# A nanobody against the aromatic and charged face of a DUF1566 protein

Exposed aromatic rings lie close to charged and polar side chains on this surface of a DUF1566 domain-containing protein from Cytophagales. A binder has to cover the rings while offering partners to any polar groups it takes out of water. Every structure and binding outcome here is a computed prediction, and none has been measured.

The target sequence, possibly one domain of a larger protein, is: MEIGDAYQGGIIAYILQDVDPGYVAGETHGIITALEDQGFAAWGCFEGLIVGTSTAIGTGAANTIAIVNSCAEAGIAAKLCDDLVIVEYDDWYLPSKDELNKLYLNSEAIGGFGNYFYWSSSESVDGFAWEQRFNDSGQFTNVKSNASRVRAVRAF

The starting binder, a nanobody (VHH), is: EVQLQESGGGLVQAGGSLRLSCAASGSTFSINNTGWYRQAPGKQREVVAVIESDGSTFYVDSVKGRFTISRDNAKNTVYLQMNSLKPEDTAVYYCNVRFMDPDITDEWGKGTLVTVSS

Predicted structure:
């Protein structure tokens, strides 16, 4: 089982290492990406700060739930992931900042990425959230009302 | 510094067409992406269509098949062709430019009002 392999409705994007939260010796866990981008969307909660998002690997699913529950705007990035159903899998989420960075680092093996800005599920400061540009290693904050690309992931 | 000017809005009957233009001064539309957004009264701004530097396009589902985004790099202009207009398309339409350099803030136009009467 390697990064880039088809697995459970997507492509294996990252395999947890012993320094990562959720690593279990003798078990293989990681992150699966959807095959295609889910589109463009605003982040949501344009007027304020959401309490409870985190940046670390393993936090994207909880972040996604927090955004969906806190932000009422239609068609926002986290909602595109939360509503996604591919085959039997419906546990898709918007990757956290650090999970998104793993997608960037492995983007050639995963495929389907271009030189675009992608949202993470990690809030930065009031009115801003983290995104990553896939033409370099840079991670940036952007205004929550701007649209950026969305690529859903799920844990395995 | 980039300035964006939208034009082409107005009052139109349902089923009609409008073509919006977004002209840029001091830039090219081969940056990262250019998009059209709209804001209806009492609602938040939403994305309508995006054209990326590589020419790929995205449309929100409510406008697919009716709206077409295009770009003329020689004129530094982005267009939104809006066909089969519906009253729910009534909004102020804004164009936006995202730059390749992440330290440059996105630019927004002043907006152009589109009103679709039934």

Numbering runs sequentially along each chain and follows no antibody scheme. In the starting model, the binder's CDR2 sits against target Phe40, Tyr116 and Arg149, while CDR3 reaches target Phe117, Glu131 and Arg133. The framework touches the target around Ala147. Each candidate carries mutations in the binder and is compared with the parent, meaning the best design at that point.

## CDR2 and the surface around target Phe40

The first candidate is Asp54→Gly, which removes a CDR2 side chain from a position that hydrogen-bonds to target Tyr116. The binder's predicted hold on the target is essentially unchanged, and the parent stays. Gly54 makes no steady contact, the pose shifts, and framework Val47 comes away from target Ala147. In this parent, the bond to Tyr116 seems dispensable.

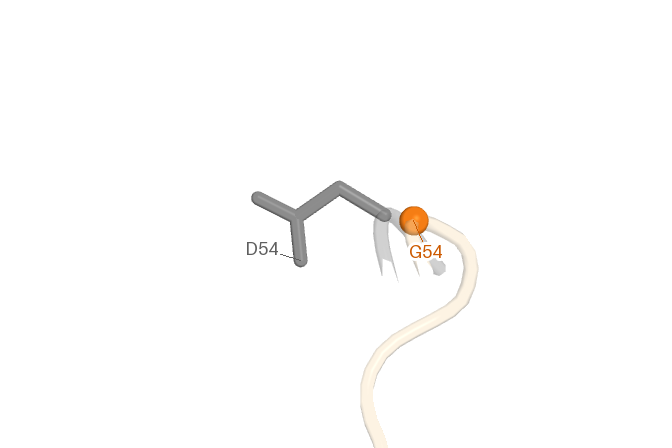
Asp54→Gly, with the old binder laid onto the new pose, the old side chain gray and the new residue orange; target residues are blue in close-ups, but none is near enough to draw here. Only one of the repeated predictions is pictured each time, with dashes for its possible hydrogen bonds; a bond that most other predictions lack is treated as absent in the text.

Asn32→Gly/Phe58→Tyr pairs a CDR1 residue that has no steady target contact with a CDR2 ring lying against target Phe40. The double substitution reduces predicted affinity and is dropped. The model cannot place this binder reliably, so there are no new contacts to read. Glycine might loosen CDR1, or the added hydroxyl might fit poorly, but the effects cannot be separated.

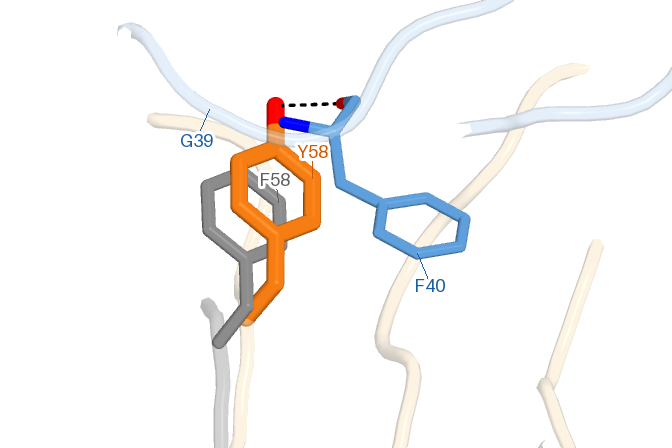
Phe58→Tyr beside target Gly39 and Phe40.

Val50→Tyr enlarges another CDR2 residue that rests on target Phe40. Should it be made, recognition of the target is expected to continue much as before, so the parent keeps valine. Tyr50 still lies against Phe40 and finds no additional partner. There appears to be room for a ring in this setting, but no reward for it.

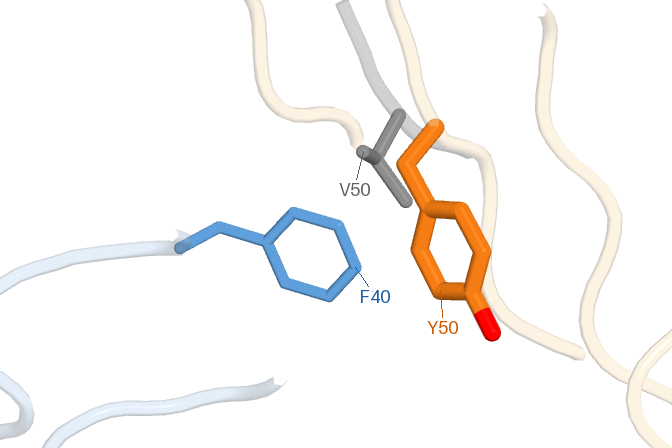
Val50→Tyr next to target Phe40.

## CDR3 and CDR2 along the charged residues

Phe58→Met/Arg98→Phe changes the ring on target Phe40 together with a well-connected CDR3 residue. Arg98 lies against target Phe117, forms a salt bridge with Glu131, and hydrogen-bonds to Ser148 and the Ala147 backbone. In this variant the modelled hold is weaker, and it is set aside. No trustworthy pose emerges. Phenylalanine cannot supply arginine's charge or hydrogen bonds, which is a plausible cost, although the change at 58 could also be responsible.

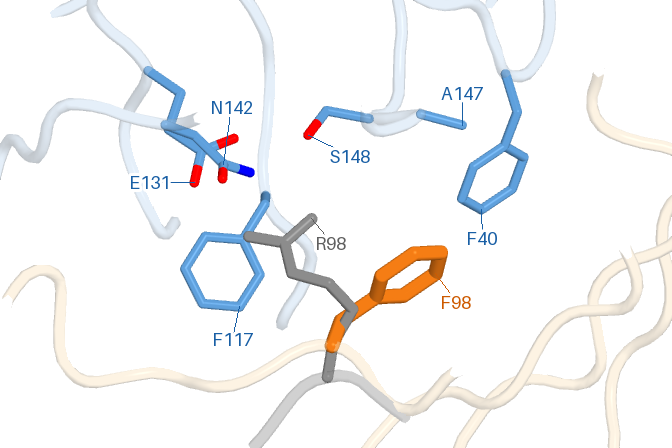
Arg98→Phe, with the variant laid onto the parent's pose, among target Phe117, Glu131, Ala147 and Ser148.

Asp101→Asn takes the charge off a CDR3 residue that only grazes target Arg133. The substitution is roughly neutral for predicted affinity and is not kept. Asn101 brushes Arg133 just as lightly, which suggests that the aspartate contributes little through charge pairing.

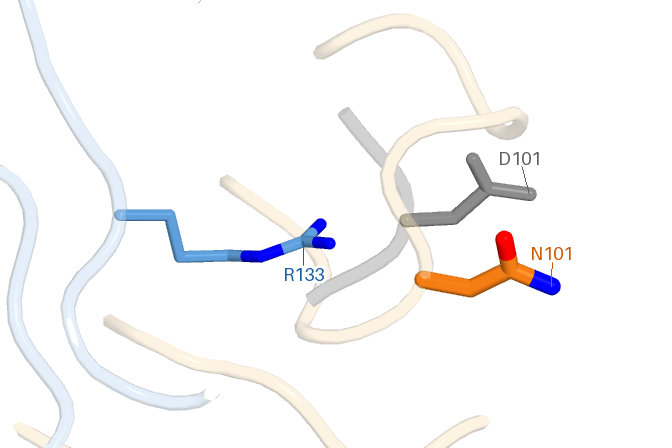
Asp101→Asn near target Arg133.

Phe58→Leu replaces the ring against target Phe40 with a branched aliphatic group and changes nothing else. Recognition is predicted to deteriorate, and the parent stands. The pose becomes uncertain. Since leucine is also hydrophobic, I infer that this contact needs more than greasiness, probably the breadth of a flat ring.

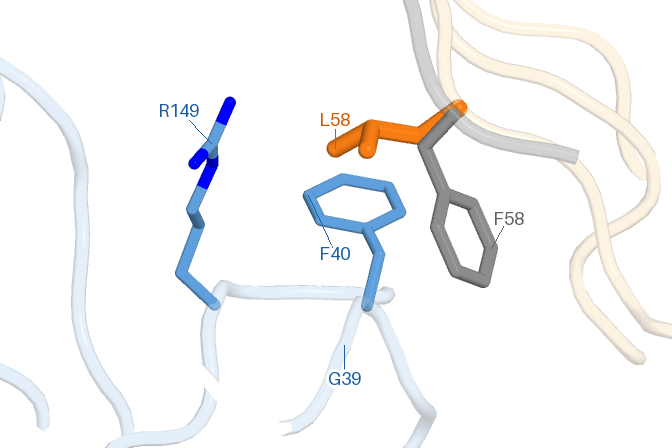
Phe58→Leu with target Gly39, Phe40 and Arg149.

Ser56→Leu alters a small CDR2 residue at the very edge of target Tyr116 and Arg149. The computed hold is weaker, so serine stays. The model settles on no convincing arrangement. A bulky side chain may crowd this polar margin, where binder Glu52 forms a salt bridge with Arg149.

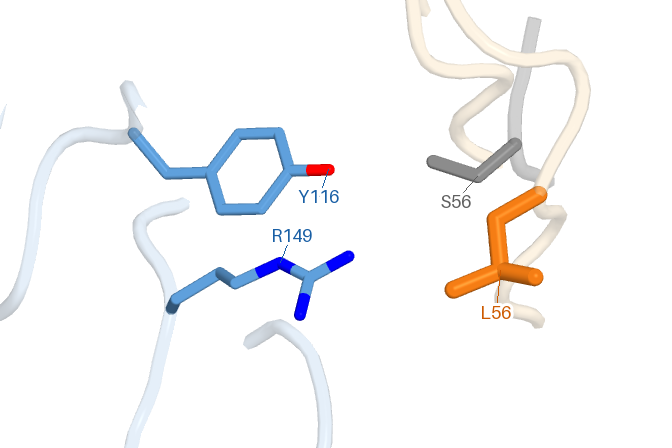
Ser56→Leu near target Tyr116 and Arg149.

Asn32→Ile/Phe58→Ile puts isoleucine both at the CDR1 position with no steady contact and in place of the ring on target Phe40. The pair reduces predicted affinity and is discarded. Again the binder cannot be placed with confidence. The result agrees with leucine at 58, though the CDR1 mutation may contribute.

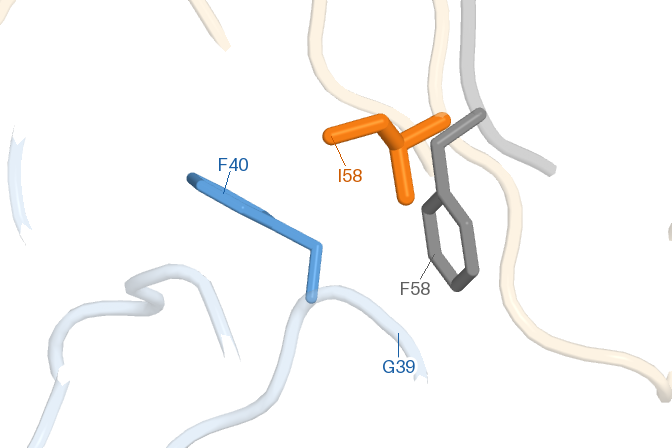
Phe58→Ile beside target Gly39 and Phe40.

Phe99→Met/Met100→Asp changes adjacent CDR3 residues. Phe99 scarcely reaches target Phe117, and Met100 hydrogen-bonds through its backbone to target Arg133. With both mutations, predicted recognition improves greatly, and this candidate becomes the parent. The backbone bond to Arg133 now comes from Met99, while Asp100 hydrogen-bonds to target Asn135. The loop may sit more comfortably along this polar edge, but neither mutation can be credited alone.

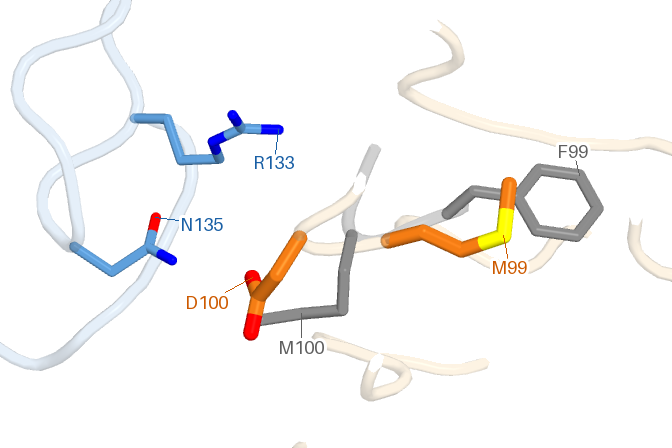
Phe99→Met/Met100→Asp with target Arg133 and Asn135.

## CDR2 over target Gly39 and Phe40

Val50→Ile/Phe58→Ile acts on the new parent, in which Val50 touches target Phe40 and Phe58 covers both Gly39 and Phe40. The predicted hold is much weaker, and the pair is dropped. The model offers no dependable pose. Losing the ring at 58 could account for this, so it says little about isoleucine at 50.

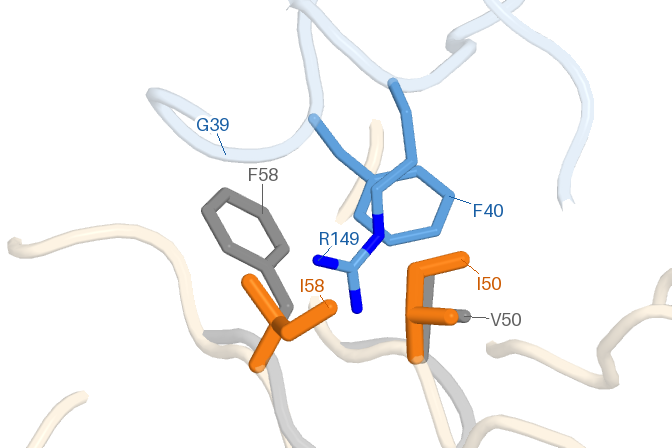
Val50→Ile/Phe58→Ile, with the variant laid onto the parent's pose, near target Gly39, Phe40 and Arg149.

Phe58→Leu comes up again, now alongside the altered CDR3 and with the outgoing ring spanning target Gly39 and Phe40. The substitution sharply reduces predicted affinity and is not adopted. The binder's placement is once more unresolved. Whatever CDR3 has gained apparently cannot make up for the missing ring.

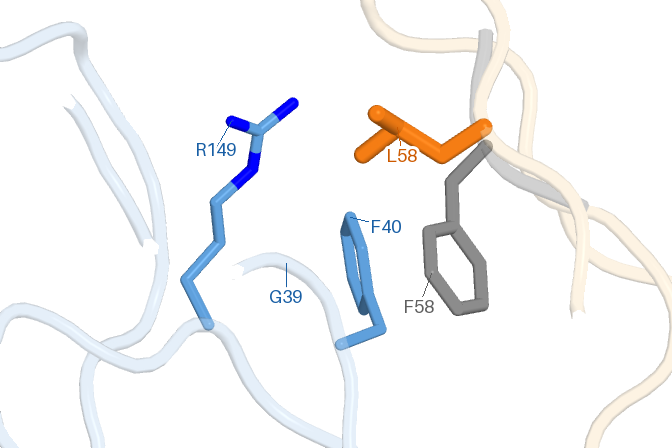
Phe58→Leu, with the variant laid onto the parent's pose, beside target Gly39, Phe40 and Arg149.

Ser56→Arg puts a long, positive side chain where serine skims target Tyr116 and Arg149. Should it be made, recognition is expected to deteriorate badly, so the parent is retained. The binder adopts a different pose, with Arg56 against target Phe46. Repulsion from Arg149 could play a part, but uncharged leucine also fares poorly, making bulk the simpler shared explanation.

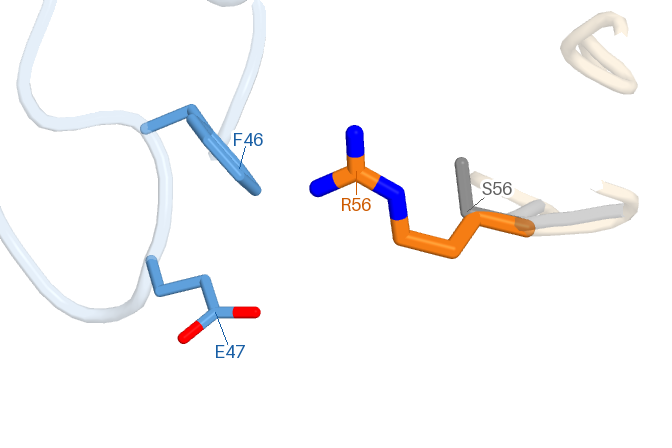
Ser56→Arg, with the old binder laid onto the new pose, near target Phe46 and Glu47.

Phe58→Trp exchanges the ring over target Gly39 and Phe40 for an indole. In this variant the predicted hold is much stronger, and it becomes the parent. The pose shifts, yet Trp58 contacts the same residues. Glycine has no side chain and lets a flat group approach the backbone, so the broader indole probably covers this patch more fully. That reading also fits the losses with leucine.

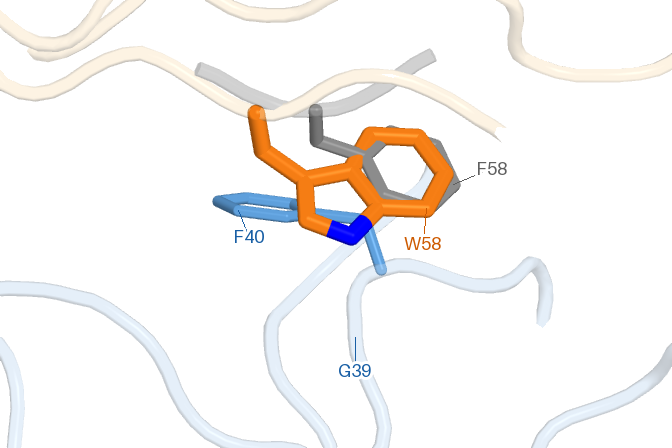
Phe58→Trp against target Gly39 and Phe40.

## CDR1 and CDR2 around target Tyr116

Asn33→Val changes a CDR1 residue that makes only glancing contact with target Phe40. The substitution enhances predicted affinity and is carried forward with Met99, Asp100 and Trp58. Val33 nestles against target Tyr116 and Phe117, where a compact hydrocarbon presumably suits the rings better than an amide. Elsewhere, binder Ile104 comes to rest on target Phe117 and Phe140, Asp106 regains its starting hydrogen bond to target Asn146, and Asp54 stops packing against Tyr116. Some of the benefit may therefore come from the surrounding loops resettling.

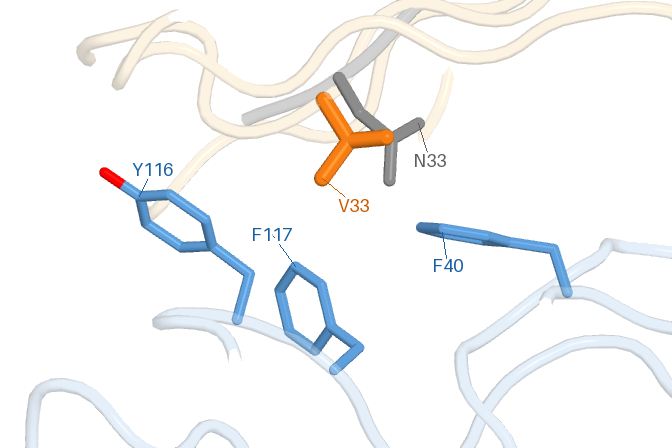
Asn33→Val among target Phe40, Tyr116 and Phe117.

Val50→Phe places a ring where valine meets target Phe40. Predicted recognition deteriorates markedly, and valine stays. Phe50 touches both Phe40 and Ala147, so the contacts alone do not explain the loss. Tyrosine is tolerated here in the starting design, which argues against a simple size limit. The interface with Trp58 and Val33 may leave less room, though the missing hydroxyl could also matter.

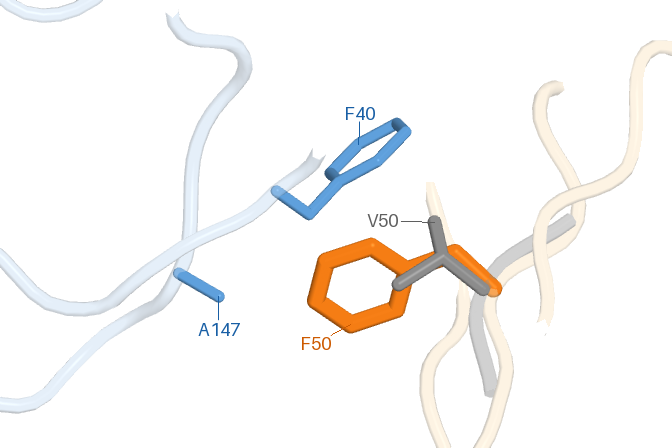
Val50→Phe beside target Phe40 and Ala147.

Asp54→Ser shortens and neutralizes a residue that now hydrogen-bonds to target Asn115. The binder's modelled hold is much weaker, and the parent is kept. No reliable pose is found. Glycine costs little in the starting design, where Asp54 bonds to Tyr116, so the aspartate may have become important only with its new partner. The comparison is imperfect, since both the replacement and the parent differ.

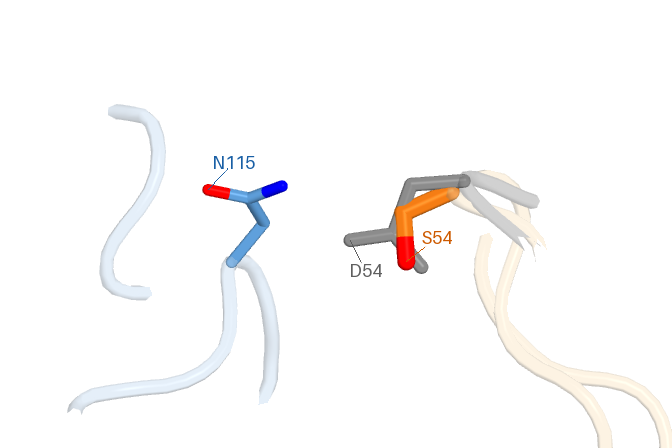
Asp54→Ser, with the variant laid onto the parent's pose, near target Asn115.

## The whole interface

The best design overall is Asn33→Val/Phe58→Trp/Phe99→Met/Met100→Asp. It is predicted to bind far better than the start, and its interface is modelled with confidence.

Its sequence is: EVQLQESGGGLVQAGGSLRLSCAASGSTFSINVTGWYRQAPGKQREVVAVIESDGSTWYVDSVKGRFTISRDNAKNTVYLQMNSLKPEDTAVYYCNVRMDDPDITDEWGKGTLVTVSS

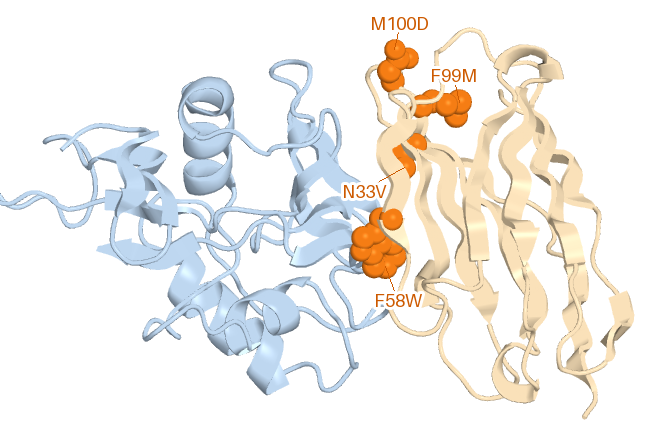
The final complex, with the target pale blue, the binder pale orange and the side chains that differ from the start shown as orange spheres.

The predictions favor a binder that covers the target's aromatic residues with well-fitted nonpolar groups. Target Gly39 and Phe40 want a broad ring at binder position 58, with tryptophan the best tried, and valine beside it at 50. Target Tyr116 and Phe117 suit a compact hydrophobic residue at 33, while binder Ile104 covers Phe117 and Phe140.

Around this core, the models keep complementary charges, pairing binder Glu52 with target Arg149 and binder Arg98 with target Glu131, though neither is tested alone. Binder Asn32, Ser53, Asp54 and Asp106 hydrogen-bond to target Arg133, Tyr116, Asn115 and Asn146, respectively, and framework Tyr37 bonds to the Ala147 backbone. Met99 and Asp100 are favored as a pair, although neither keeps a steady target contact in the final model.

The predictions argue against aliphatic residues at binder position 58 and bulky ones at 56. Once the rest of this interface is in place, they also disfavor phenylalanine at 50 and serine at 54, so tolerance seen in one parent should be checked again in the next.